# Design review: a nanobody against a Bacillus cytoplasmic protein

The binder covers a patch of strands and neighbouring loops on a cytoplasmic protein from Bacillus. The strands present hydrophobic side chains alongside charged and polar ones, while the loops offer hydrogen-bonding groups.

Target sequence: MKYDYKITKYEDVDSLKIELPKEIEIVATFLEDDIQGIPIKWWLQQIDEVLNNIKEYNEFQGNLCAVQVKKEENLLVDLYSNHDPNICKIETTELRDLIEIWGQVQKNV

Starting nanobody: QLQLVESGGGLVQAGGSMRLSCAASRNIIDYLMGWHRQAPGKQRELVAKIFGTFQNYADSVKGRFTISRDNTKNTVYLQMNSLKVEDTAVYYCAADHVDTLDTYWGQGTQVTVSS

Predicted complex (target, then binder):
């Protein structure tokens, strides 16, 4: 993994938090808020279709973030918050790895 | 470098409709576009954002407001329906470039909703 991460809990609720480096903090928003209620396999499939050359490009939106998937690099856009930065880029394989990690830690609740 | 000019504001009665326009000085395909508003004495708040075909809205305007874009005219719109007195504010267009992360703001247009 290129990016350090830390799994903690929110103080007042029984839910997990992922702490990520500032340059990819939007990925934490996506993991925590957008991928809930949909099987991890579906999210990985959207990325894997591009990594496996089934599609050259894919895009999708969760509750808060839009994601554009390209072979080398993904773009994430925060459509909800009033904070800067609202945009980040992350290597496609790194986003895939973080989605997988997040799925595993959610299973171990 | 990017210039944004809002238009379409004015006075409208509660329950009425109004459409705001934001004309950009260049192509907007690589920008996250948005509408914000600021009422007197309040902090500026997000109203709506659009990126490509994806969009989202503040809870207070969902179902009443619609953001849209026309890339051939370099223009973003905000259709405001069922207007309330609480919608009175200066409305600002904003753009964030997806590569440089630079942020640009328009000058704002006043919307006044009378009871």
């Amino acid at each position: 993994m290129k990016y350090d991460y830390k799994i903690t809990k929110y103080e007042d609720v029984d839910s997990l938090k992922i702490e990520l480096p500032k340059e990819i903090e939007i990925v934490a928003t996506f993991l925590e808020d957008d991928i809930q209620g949909i099987p991890i396999k579906w999210w990985l499939q959207q990325i894997d279709e591009v990594l496996n050359n089934i599609k050259e490009y894919n895009e999708f939106q969760g509750n808060l973030c839009a994601v554009q998937v390209k072979k080398e690099e993904n773009l994430l856009v925060d459509l909800y918050s009033n904070h800067d930065p609202n945009i980040c880029k992350i290597e496609t394989t790194e986003l895939r790895d973080l989605i997988e990690i997040w799925g595993q830690v959610q299973k171990n609740v | 470098q990017l210039q944004l000019v809002e238009s379409g504001g004015g006075l409208v009665q509660a329950g009425g409709s109004m459409r705001l326009s934001c004309a950009a000085s260049r192509n907007i395909i690589d920008y996250l576009m948005g509408w914000h508003r600021q009422a007197p004495g309040k902090q500026r708040e997000l109203v709506a954002k659009i990126f490509g075909t994806f969009q989202n809205y503040a809870d207070s305007v969902k179902g009443r407001f619609t953001i849209s874009r026309d890339n051939t005219k370099n223009t973003v719109y905000l259709q405001m329906n069922s207007l309330k007195v609480e919608d009175t504010a200066v409305y600002y267009c904003a753009a964030d470039h997806v590569d440089t992360l630079d942020t640009y703001w328009g000058q704002g247009t006043q919307v006044t909703v009378s009871s």

Numbering is sequential along each chain and follows no antibody scheme. All structures and binding outcomes here come from computation, and none is measured.

In the starting design, the binder's CDR2 loop lies across target E59 to Q61, A66, Q68, L75, V77 and L79. CDR1 reaches target V77, N86 and I87, and CDR3 meets target L75, I87 and K89. Each mutant is made from the running best, and its edits are carried forward only where stated.

## 1. K49D

K49D is predicted to be far weaker than the running best. In CDR2, K49 hydrogen-bonds to target N86 and the backbone of target D78 and S81, and rests against target L79. The mutant has no reliable pose, probably because a short, negative aspartate cannot replace a long hydrogen-bond donor.

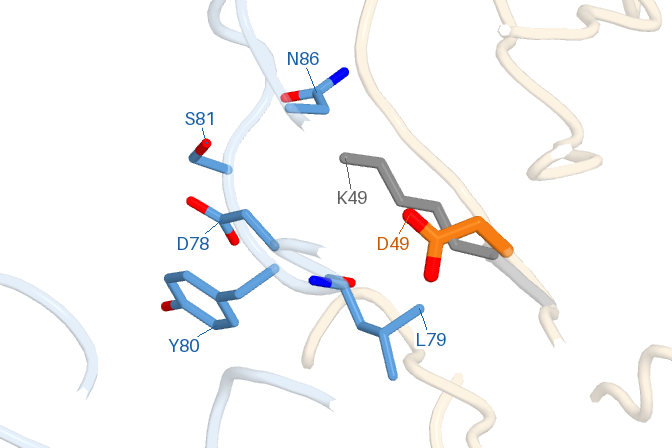
K49D laid onto the earlier pose, with the old side chain in gray, the new one in orange and target D78 to S81 and N86 in blue. These views use one predicted model apiece and draw its polar contacts as dashes; a bond that most other predictions lack is treated as absent in the text.

## 2. D96Q

After D96Q, the binder shows a large predicted gain in affinity. In CDR3, D96 only grazes target N86 and I87, whereas Q96 settles against I87, although binder H36 loses its hydrogen bond to target N82. The longer side chain plausibly reaches the surface better. This mutant becomes the running best.

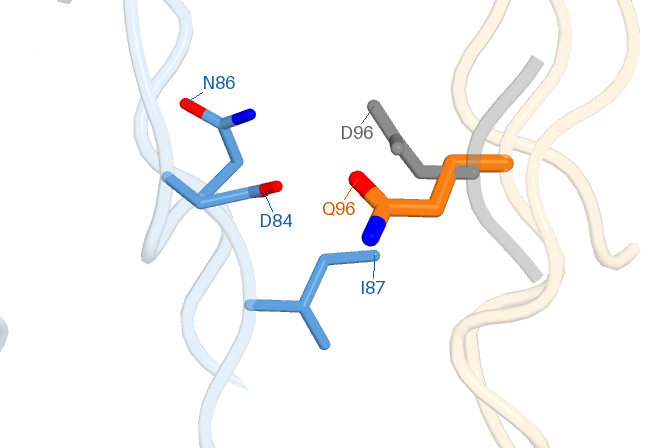
D96Q beside target D84, N86 and I87.

## 3. G52S and Q55T

The expectation is that G52S with Q55T leaves binding about unchanged. In CDR2, S52 adds a hydrogen bond to target E59 where glycine has no lasting contact, yet the pair brings no net benefit. Position 55 bonds to target Q61 through its backbone, which threonine preserves.

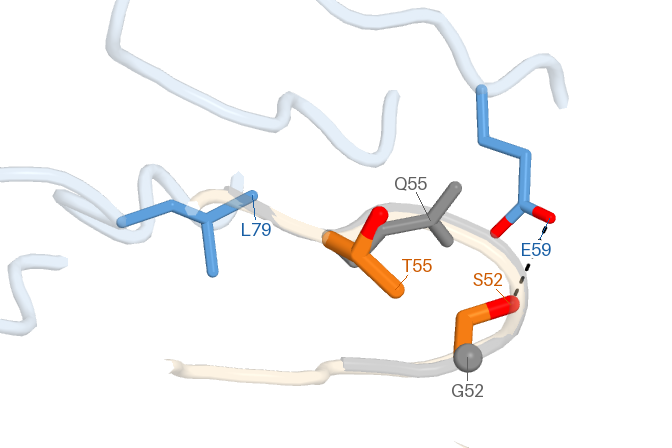
G52S and Q55T with target E59 and L79.

## 4. L32H and L101Y

The computed verdict on L32H with L101Y is much worse binding. L32 in CDR1 lies against target V77 and I87, and L101 in CDR3 also covers I87. With both replaced, the binder has no dependable placement. Rings may fit this aliphatic patch poorly, but the two effects cannot be separated.

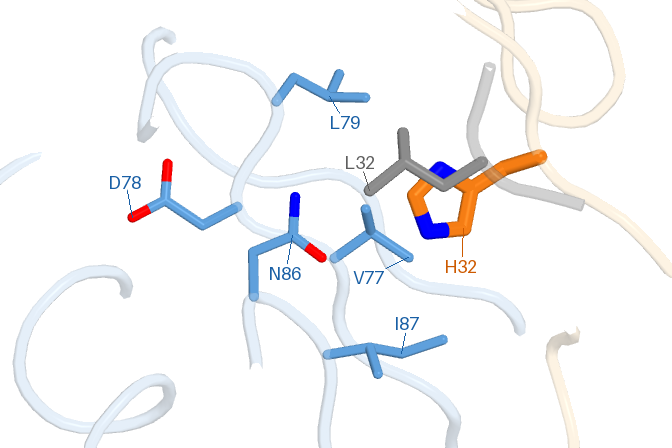
L32H near target V77, N86 and I87.

## 5. F51M

As for F51M, the binder is predicted to hold the target far more loosely. F51 in CDR2 sits on target Q68, L75 and V77, which methionine only skims. A new hydrogen bond from binder T53 to target E59 does not compensate. This surface seems to need a broad ring as well as hydrophobicity.

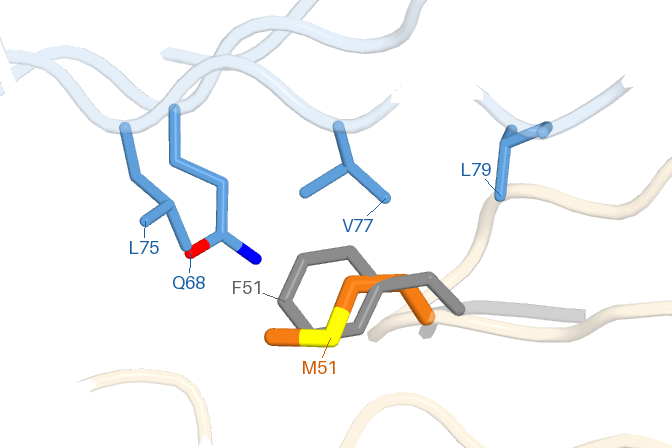
F51M with target Q68, L75, V77 and L79.

## 6. K49R

Against the running best, K49R is modelled as weaker. Arginine keeps lysine's hydrogen bonds and its contact with target L79, and adds packing against target N86. Binder framework residue L46 shifts from target N82 to Y80. These contacts do not clearly explain the loss, though the bulkier head group may fit the loop less well.

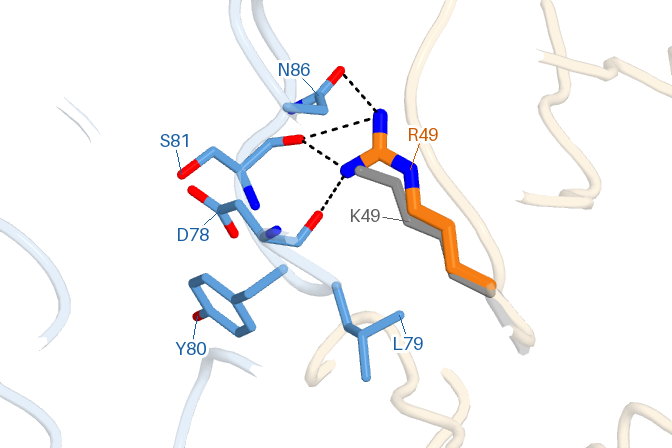
K49R with target D78 to S81 and N86.

## 7. Q55N and Q96Y

After Q55N and Q96Y, a large loss in affinity is expected. N55 retains the backbone hydrogen bond to target Q61. Y96 gives up glutamine's packing against target I87 and only brushes target D84, N86 and I87. That points toward position 96, although this pair alone cannot establish the cause.

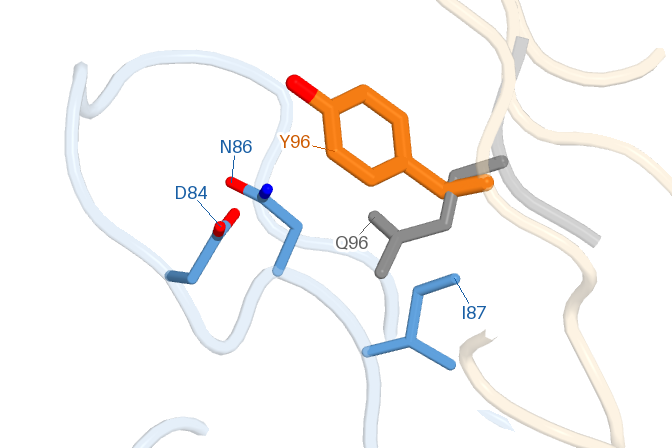
Q96Y beside target D84, N86 and I87.

## 8. V98Y

The prediction is that V98Y greatly weakens binding. In CDR3, tyrosine keeps valine's contacts with target L75 and I87 and extends to C88 and K89. Binder D30 gains a salt bridge to target K70 and contact with L75, and binder L32 picks up target N86. However, binder L32 and Q96 both leave target I87, and binder D99 loses its salt bridge to target K89. The large ring appears to push the binder into a poorer arrangement.

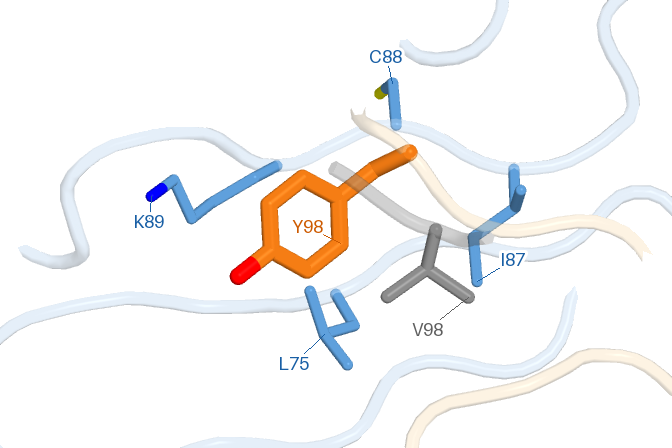
V98Y with target L75, I87, C88 and K89, the old binder laid onto the new pose.

## 9. T53R

For T53R, the modelled verdict is improved binding. T53 in CDR2 hardly reaches target E59, while arginine lies along it and forms a salt bridge. Length and positive charge both plausibly suit this acidic residue. T53R joins D96Q in the running best.

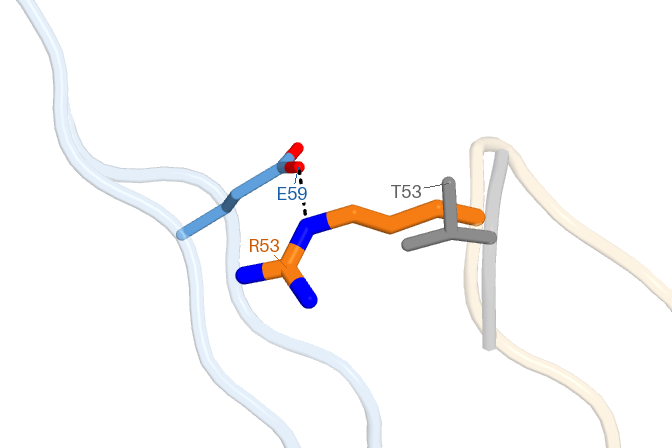
T53R beside target E59.

## 10. L32I

With L32I, the binder is expected to bind far more loosely. L32 contacts target V77, N86 and I87 in the running best, and the mutant finds no convincing pose. Isoleucine matches leucine in size but branches nearer the backbone, so shape probably matters here.

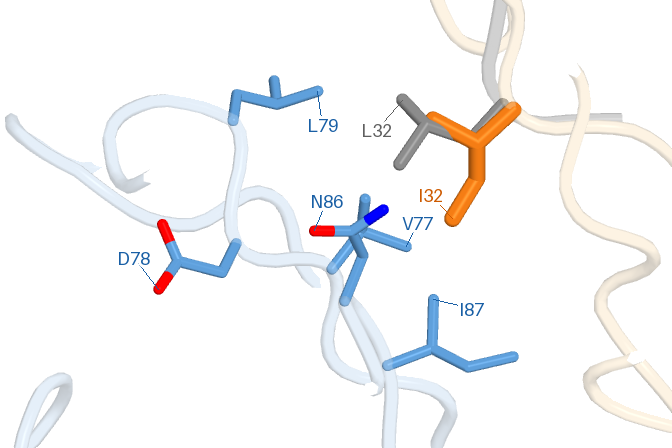
L32I near target V77, N86 and I87.

## 11. F51S

Compared with the running best, F51S is computed to be far weaker. The ring that covers target Q68, L75 and V77 is gone, and no trustworthy pose remains. Serine is presumably too small and polar to cover this largely hydrophobic patch.

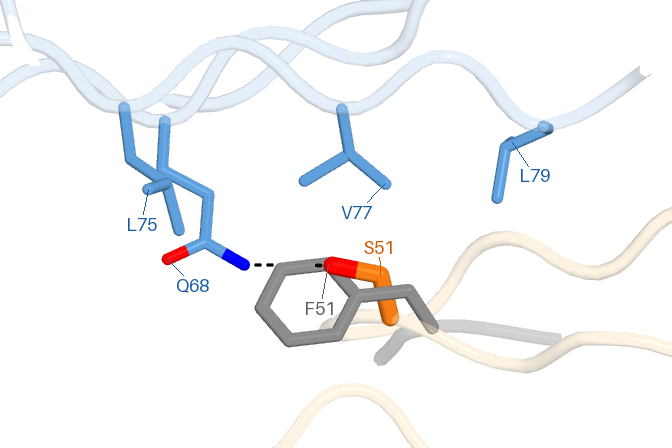
F51S with target Q68, L75, V77 and L79.

## 12. R53Y

After R53Y, the binder shows a predicted loss in affinity. Tyrosine makes only glancing contact with target E59, losing arginine's packing and salt bridge. Together with the threonine result, this suggests that the position rewards a long positive side chain more than bulk alone.

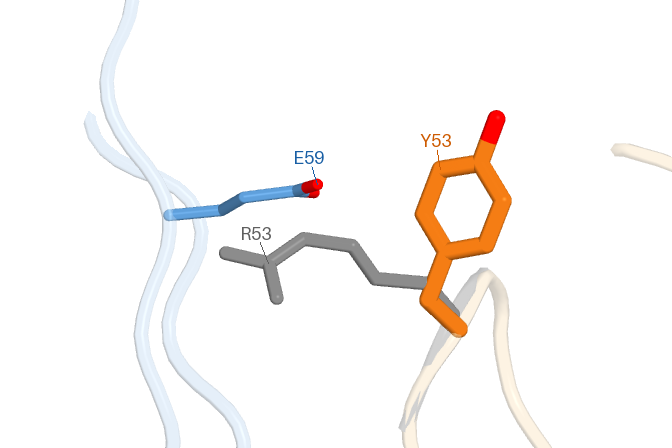
R53Y beside target E59.

## 13. F54M

F54M is expected to weaken binding sharply. F54 in CDR2 spans target E59, F60, Q61 and A66. Methionine keeps all but F60, and binder R53 stops packing against target E59. The ring may both fill this site and help seat its neighbour.

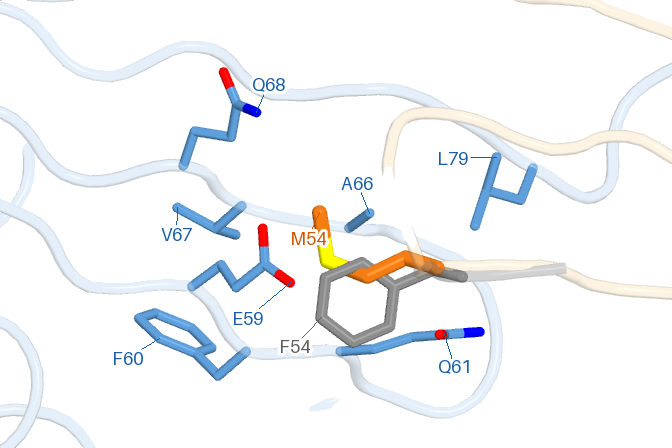
F54M with target E59 to Q61, A66 to Q68 and L79.

## 14. L32W

The predicted verdict on L32W is much worse binding. Leucine's fit against target V77, N86 and I87 gives way to an uncertain placement of the binder. Tryptophan is probably too large, and with the isoleucine result this suggests a space closely matched to leucine.

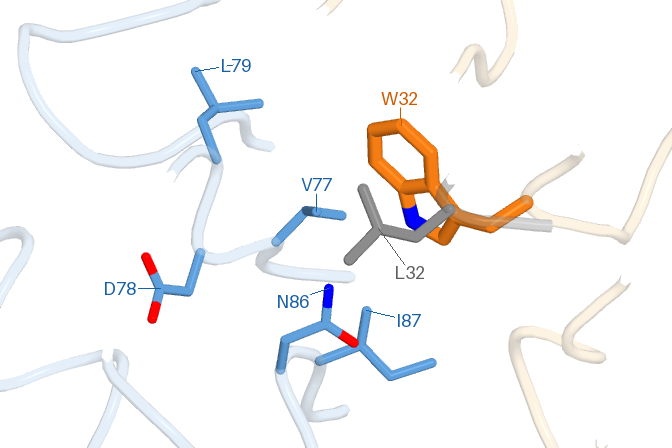
L32W near target V77, N86 and I87.

## 15. G52S and Q96E

With G52S and Q96E, the binder is modelled to bind about as well as the running best. S52 again hydrogen-bonds to target E59. In the running best, Q96 bonds to target D84 and rests on I87. E96 keeps I87 but turns to target N86, with packing and hydrogen bonds that include its backbone. Binder L101 gains target P85, while binder L46 loses its packing against target N82. Unless S52 masks a cost, length seems to matter more than charge at position 96.

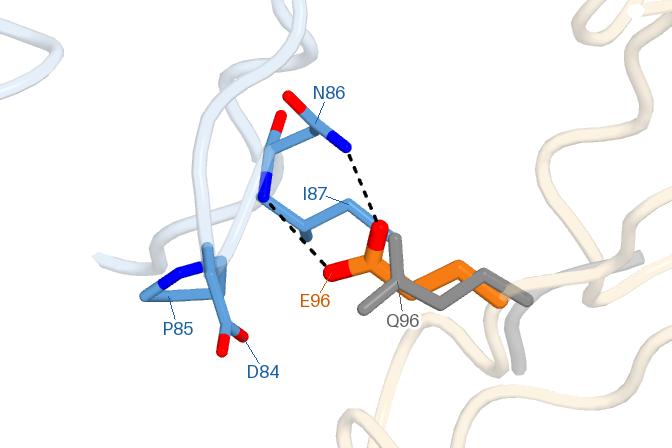
Q96E beside target D84 to I87.

## 16. F51Q

Relative to the running best, F51Q is far weaker in the prediction. Glutamine keeps target V77 but loses Q68 and L75, and a new hydrogen bond from binder D59 to target Y80 does not make up for it. Like methionine and serine, it seems unable to match the ring's coverage.

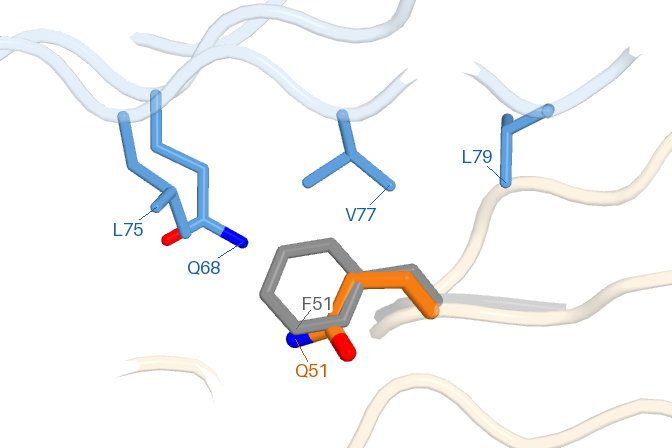
F51Q with target Q68, L75, V77 and L79.

## 17. Q96Y

After Q96Y alone, computed affinity falls steeply. Glutamine's hydrogen bond to target D84 and packing against I87 are replaced by faint contact with target D84, N86 and I87. The rigid ring probably cannot settle here, and this edit could account for the loss in mutant 7 without Q55N.

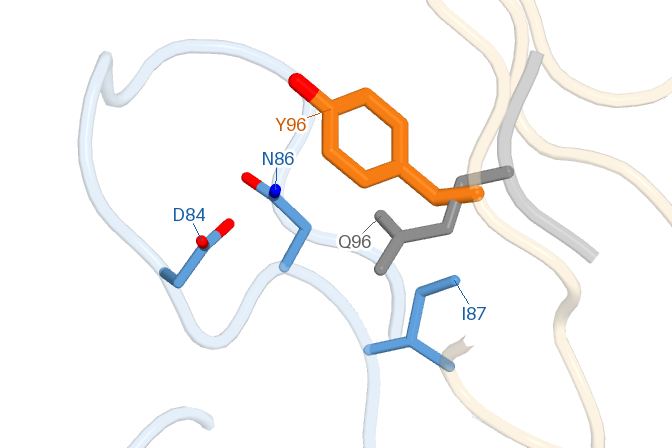
Q96Y with target D84, N86 and I87.

## 18. L101I

The expectation is that L101I weakens binding. Leucine leans on target I87, whereas isoleucine scarcely meets it. Moving the branch toward the backbone likely takes bulk away from the point of contact.

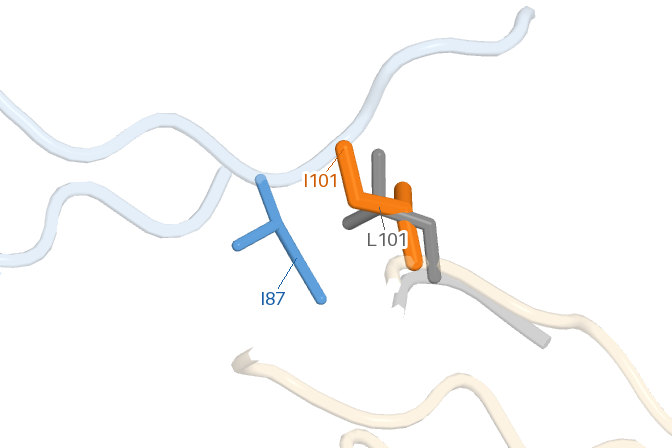
L101I beside target I87.

## 19. Q55W and Y57F

For Q55W with Y57F, the computed verdict is improved binding. In CDR2, W55 keeps the backbone hydrogen bond to target Q61, and F57 lightly brushes target Y80 where tyrosine has no lasting contact. Nearby, binder N56 gains a hydrogen bond to the backbone of target N63, and binder framework residue D59 bonds to and packs against target Y80. The benefit may therefore be indirect, and neither edit can be credited alone. Both are carried forward.

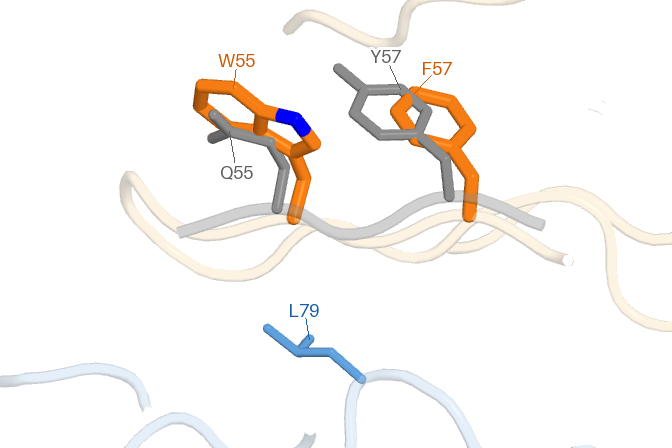
Q55W and Y57F with target L79.

## The overall best and what this target wants

Mutant 19 is the overall best. It carries T53R, Q55W, Y57F and D96Q, and is predicted to bind far better than the starting design.

Final sequence: QLQLVESGGGLVQAGGSMRLSCAASRNIIDYLMGWHRQAPGKQRELVAKIFGRFWNFADSVKGRFTISRDNTKNTVYLQMNSLKVEDTAVYYCAAQHVDTLDTYWGQGTQVTVSS

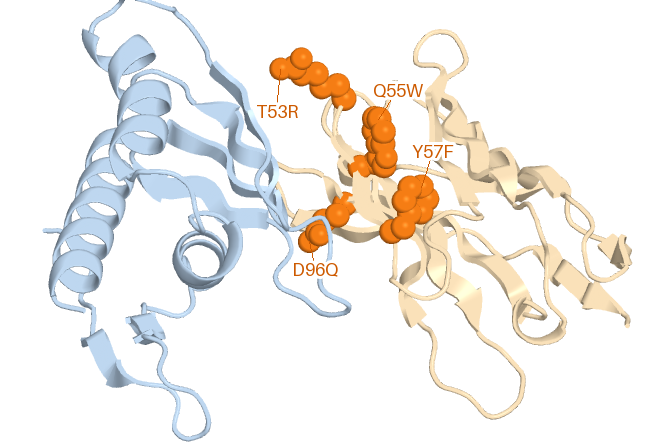
The final complex, with the target in pale blue, the binder in pale orange and side chains that differ from the start as orange spheres.

The predictions favor closely fitted hydrophobic side chains over the target's strands. Binder F51 covers target Q68, L75 and V77, and binder F54 covers target E59 to Q61 and A66. Around target I87, the preferred binder residues are L32, V98 and L101.

Among polar positions, they favor lysine at binder 49 for the backbone of target D78 and S81, and arginine at 53 for target E59. Binder 96 suits glutamine, or possibly glutamate, against target N86 and I87. W55 and F57 are favored as a pair, accompanied by contacts from binder N56 and D59 to the target's loops. The salt bridge from binder D99 to target K89 persists, though no edit tests it directly.

The predictions argue against replacing either phenylalanine at 51 or 54 with a flexible or small side chain, exchanging K49 even for arginine, and placing large aromatics at 32, 96 or 98. Even isoleucine in place of leucine carries a predicted cost, at both 32 and 101.